Nanobody variants against a Verrucomicrobiota dihydrofolate reductase

The target is dihydrofolate reductase from Verrucomicrobiota, the enzyme that reduces dihydrofolate to tetrahydrofolate. The binder is a nanobody (VHH).

Target sequence: MSFSLKAIAATSLDRVIGKDGDLPWRLPDDLKWFKKITSGHTIFMGRKTWDSLRRPLPNRRNVVLSRTMKAVEGMEVIRSLKELETIGLSGDVFVIGGGELYEQLLAQCGELYLTTVLRKVPDGDAFFPEYEHLFDSKEKLAETKDFILQRWVRKTLDS

Starting nanobody sequence: QLQLVESGGGLVQPGGSLRLSCEASGFTVRYNIIGWYRQAPGKQRELVAFITDEGSTNYADSVKGRFTISRDNAKNTVYLQMNSLRPEDTAIYYCAKLNRFDDEVLPSAFNEWGKGTPVTVSS

The site on the target combines loop residues, including D22 to R26, R54, R55 and L57, with helical residues, including L31, K32, F34, K35, T49, S52 and L53. It offers both hydrophobic surface and several positive charges. Numbering is sequential along each chain and follows no antibody scheme.

All structures and outcomes here are computed, with each effect inferred from a predicted complex rather than measured. Every trial makes substitutions in the parent sequence, meaning the best nanobody so far, and is compared with it.

1. Q: Is binding impaired by S108E? A: Not at all; it is predicted to be enhanced. In CDR3, S108 makes a backbone hydrogen bond with target R55, whereas E108 only grazes that residue. Elsewhere, binder D103 gains a salt bridge with target K35, and binder N99 loses a hydrogen bond to the backbone of target L53. A negative charge may suit this basic neighbourhood even without close pairing. S108E enters the parent sequence.

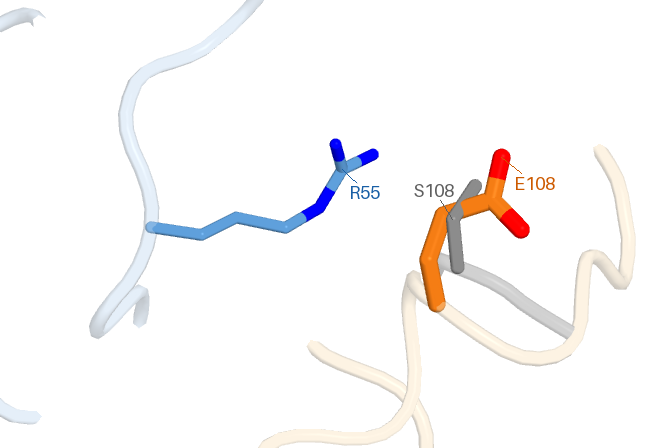
S108E beside target R55, with the old side chain in gray, the new one in orange and target residues in blue. Throughout, dashed lines are the polar contacts of just the one model drawn; the text counts only contacts that most of the models share.

2. Q: If you tried D53S/R100S, what outcome for binding would you anticipate? A: A large predicted decline. In the parent sequence, D53 in CDR2 forms a salt bridge with target R26, while R100 in CDR3 lies against target L23 and S52 and hydrogen-bonds to the latter. The variant cannot be placed reliably on the target, and the loss cannot be assigned to either substitution alone.

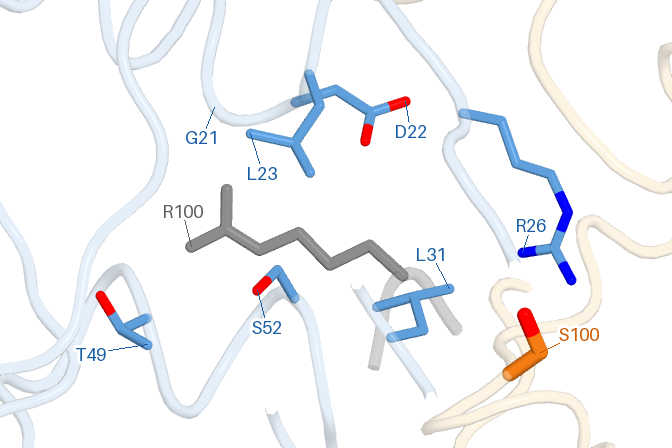
R100S, with the variant laid onto the parent's pose, near target D22, L23, R26 and S52.

3. Q: Is the R100Y variant a stronger binder? A: No, it is predicted to be far weaker. No dependable binding arrangement emerges, so the tyrosine's contacts are unknown. A rigid, neutral ring probably cannot reproduce the way the long, flexible arginine rests along target L23 while hydrogen-bonding to S52.

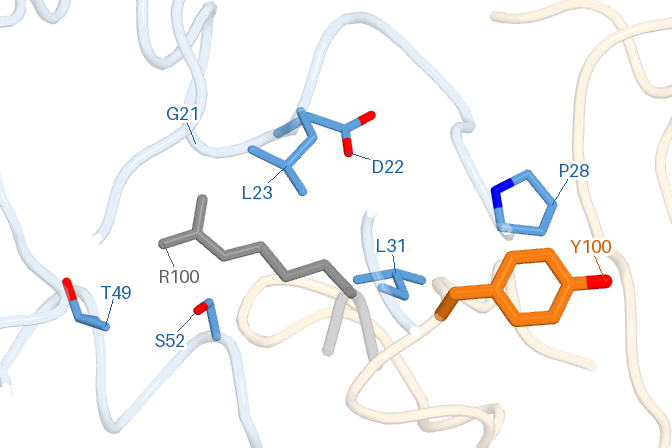
R100Y near target D22, L23, T49 and S52.

4. Q: Is binding impaired by Y31W/A109D? A: Yes, severely, according to the prediction. Y31 in CDR1 normally rests against target P24 and W25, and A109 in CDR3 only brushes target R55. The variant's position is uncertain, so the larger ring, the added charge or both could be responsible.

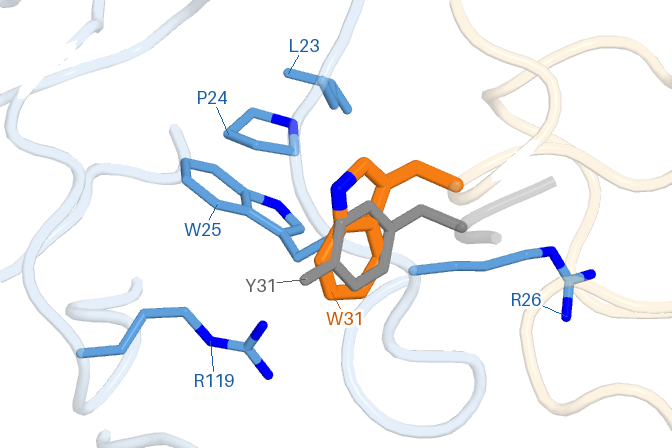
Y31W near target P24, W25, R26 and R119.

5. Q: If you tried N99M, what would you expect for binding? A: A predicted decline. N99 in CDR3 sits against target L53, and with methionine the nanobody has no well-defined placement. Although a hydrophobic side chain might seem a natural partner for leucine, this one may be too long for the space.

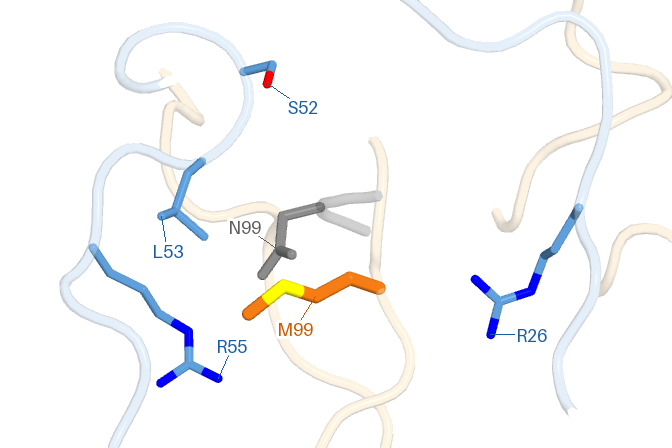
N99M, with the variant laid onto the parent's pose, near target R26, S52, L53 and R55.

6. Q: Is the F27N/R100W variant a stronger binder? A: No, its modelled binding is much weaker. The substitutions replace the CDR1 ring that meets target D22 and the CDR3 arginine that meets target L23 and S52, and the resulting complex is too uncertain to read. Losing the arginine is a plausible cause given trial 3, but F27N may also contribute.

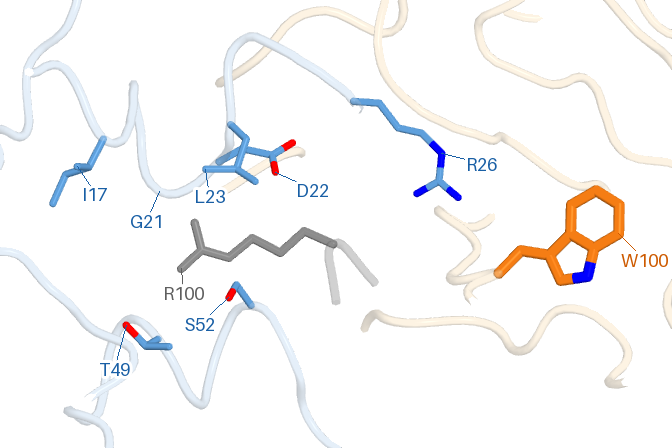
R100W, with the variant laid onto the parent's pose, near target D22, L23, T49 and S52.

7. Q: Is binding impaired by N99S? A: No, it is predicted to be roughly preserved. Serine makes only marginal contact with target L53, where asparagine sits more closely. Together with trial 5, this suggests that being small and polar matters more here than pressing against the leucine. With no clear gain, the parent sequence keeps N99.

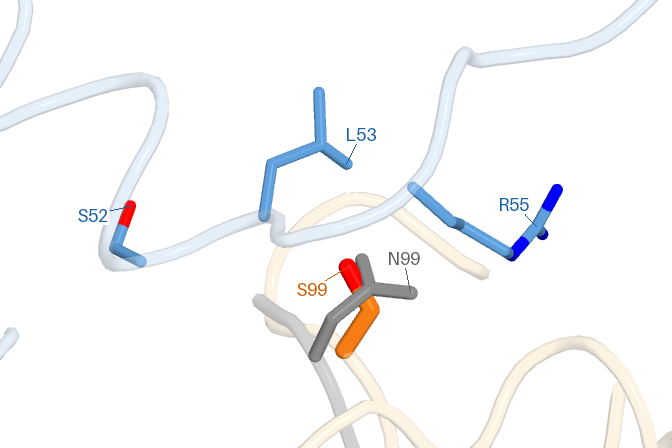
N99S near target S52, L53 and R55.

8. Q: If you tried D53W, what outcome for binding would you anticipate? A: A steep predicted decline. The aspartate lies against target R26 and pairs with its charge, while the tryptophan variant yields no trustworthy complex. Aromatic rings can stack with arginine, but one this large may not fit at this point in CDR2.

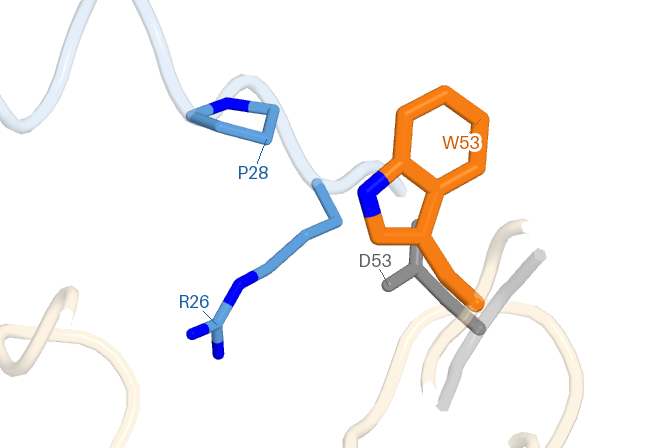
D53W near target R26 and P28.

9. Q: Is the N111W variant a stronger binder? A: No, it is computed to be weaker. N111 in CDR3 touches target L53 and hydrogen-bonds to the backbone of S52 and L53; tryptophan leans on target R55 instead. Binder N99 trades its close fit against L53 for a hydrogen bond to that residue's backbone, and binder F101 loses contact with target T49 and I96. The bulky ring appears both to remove a polar anchor and to disturb the rest of the loop.

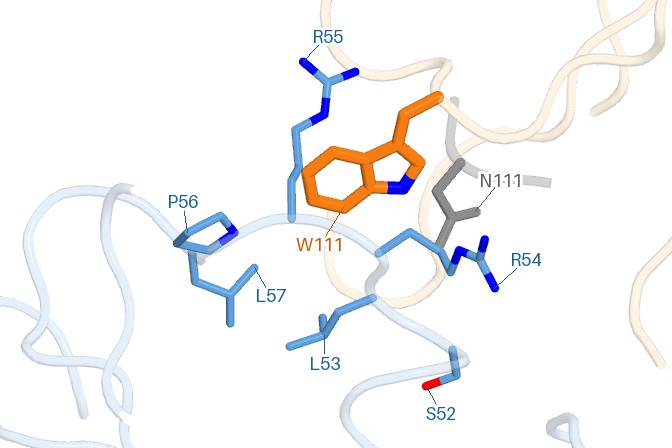
N111W near target S52, L53, R54 and R55.

10. Q: Is binding impaired by N99V? A: Yes, it is predicted to be greatly impaired. Asparagine contacts target L53, but the valine variant cannot be positioned with confidence. Since serine is tolerated and methionine is not, lost polarity may be the shared problem, with valine's branching near the backbone perhaps adding strain.

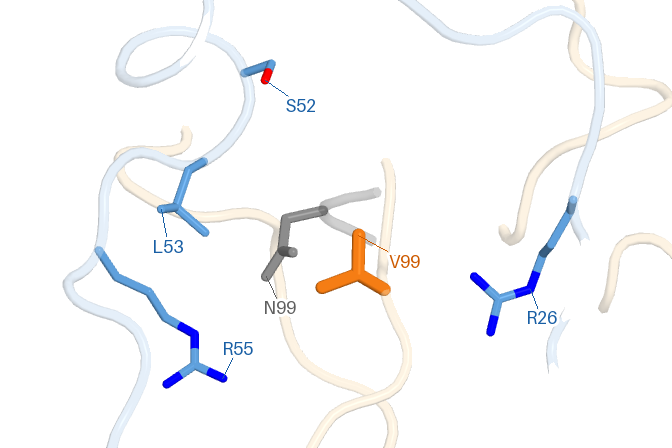
N99V, with the variant laid onto the parent's pose, near target R26, S52, L53 and R55.

11. Q: If you tried D53N, what would you expect for binding? A: A large predicted improvement. Asparagine stays against target R26 but exchanges the salt bridge for a hydrogen bond to its backbone. Binder N99 gains a backbone hydrogen bond with R26 too, and binder N111 gains one with target R54 while losing its bond to the L53 backbone. Unlike a charged aspartate side chain, an amide can donate hydrogen bonds, which may seat the loops better. D53N joins S108E in the parent sequence.

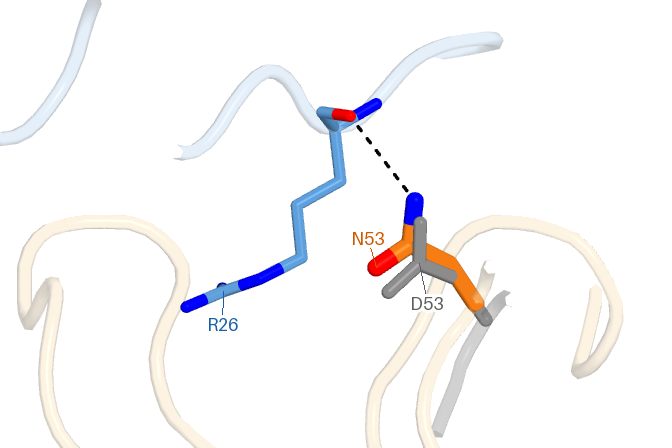
D53N beside target R26.

12. Q: Is the I34M variant a stronger binder? A: No, it is predicted to be weaker. Neither side chain at this CDR1 position touches the target consistently, yet binder N111 loses its backbone hydrogen bond with target R54. The effect is presumably indirect, perhaps through the nanobody's internal packing.

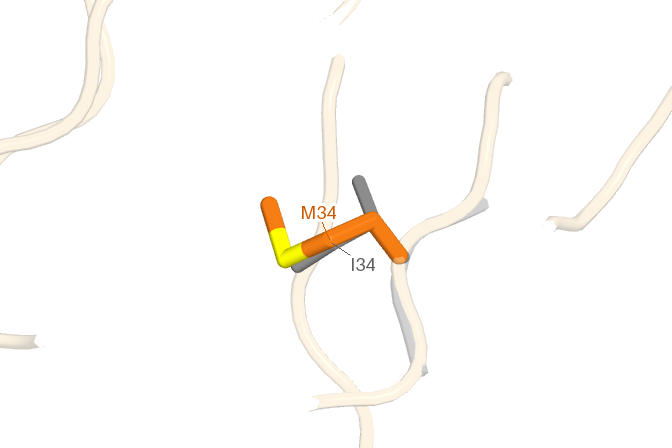
I34M, with no target residue close enough to be drawn.

13. Q: Is binding impaired by Y31T/D103I? A: Yes, the modelled loss is large. Y31T removes the CDR1 ring that covers target P24 and W25. D103I removes a CDR3 aspartate that contacts target L31 and K32 and forms a salt bridge with K35. Either loss could matter, and the variant's placement is too doubtful to say more.

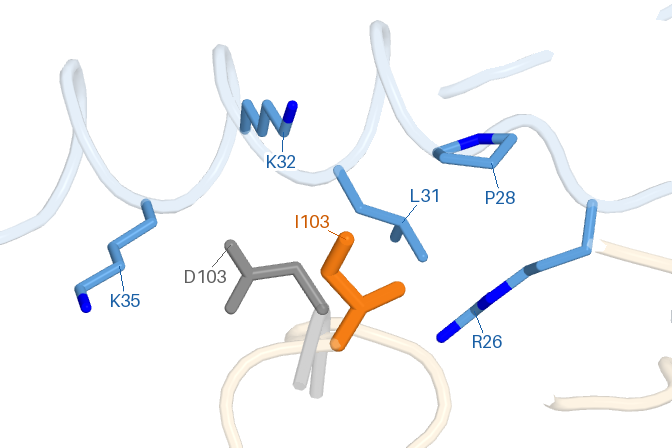
D103I near target P28, L31, K32 and K35.

14. Q: If you tried L98Y, what outcome for binding would you anticipate? A: A sharp predicted decline. L98 in CDR3 only skims target R26, and the tyrosine variant has no reliable orientation on the target. So slight a contact does not explain the result, though the larger ring may crowd the neighbouring loops.

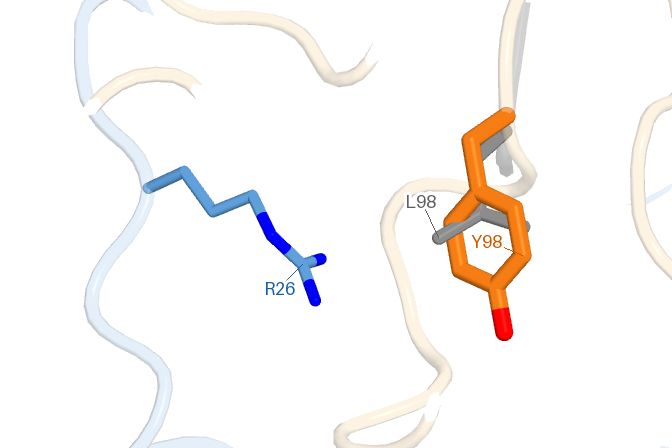
L98Y near target R26.

15. Q: Is the E108T variant a stronger binder? A: No, it is expected to bind far more weakly. In the current parent sequence E108 lies against target R55, which threonine hardly reaches. The backbone hydrogen bonds from binder N99 to target R26 and from binder N111 to target R54 disappear, although N99 regains its bond to the target L53 backbone. As in trial 1, glutamate outranks a short hydroxyl side chain, possibly through its reach, its charge or both.

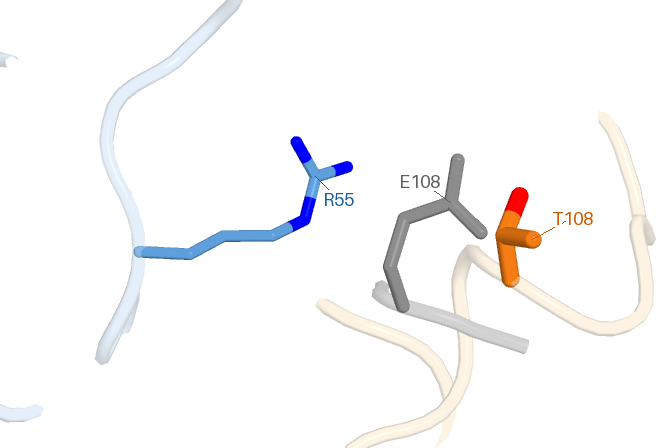
E108T beside target R55.

16. Q: Is binding impaired by T28K/I33V? A: Not at all; predicted binding improves. Both CDR1 positions keep their roles: K28 retains the backbone hydrogen bond with target D22, and V33 still rests against target R26. Binder N99 loses its backbone hydrogen bond with R26. These contacts do not explain the gain, and neither substitution can be credited alone. Both enter the parent sequence.

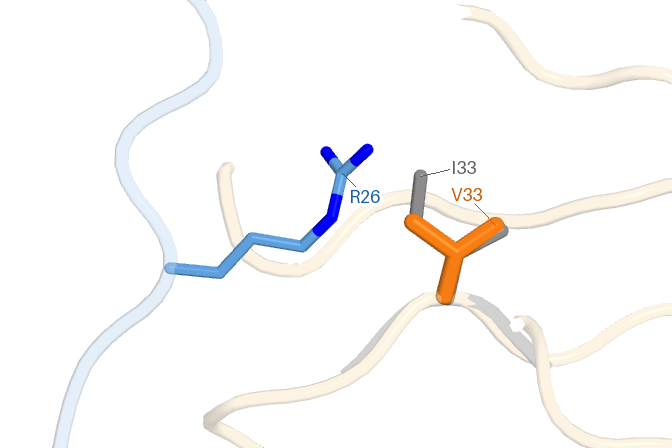
I33V beside target R26.

The best design overall carries T28K/I33V/D53N/S108E. It has a confidently modelled interface and is predicted to bind far better than the starting nanobody.

Final nanobody sequence: QLQLVESGGGLVQPGGSLRLSCEASGFKVRYNVIGWYRQAPGKQRELVAFITNEGSTNYADSVKGRFTISRDNAKNTVYLQMNSLRPEDTAIYYCAKLNRFDDEVLPEAFNEWGKGTPVTVSS

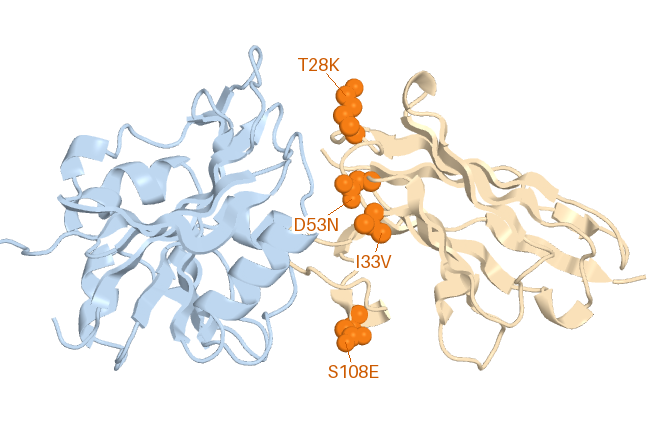
The whole final complex, with the target in pale blue, the binder in pale orange and the side chains that differ from the start as orange spheres.

Against this target, the predictions favor an interface carried mainly by CDR3. Binder F101, which is never varied, sets an aromatic ring among target F34, T49, L53, L57 and I96. Next to it, arginine is preferred at position 100, along target L23 and S52. Acidic binder residues meet the surrounding positive charges, with D102, D103 and E112 pairing with target R55, K35 and R54 respectively, and glutamate is favored over serine or threonine at 108.

Near the target backbone, the predictions favor compact polar side chains: asparagine at binder positions 53 and 111, and asparagine or serine at 99. Position 53 shows that a neutral amide can outrank an acid even beside an arginine. In CDR1, the favored design holds F27 and K28 at target D22, Y31 at P24 and W25, and V33 at R26, although these positions are only varied in paired substitutions.

The predictions argue against large rings at binder positions 53, 98, 100 and 111, methionine or valine at 99, and methionine at 34. Positions 34 and 98 deserve this care even though they make little or no contact with the target.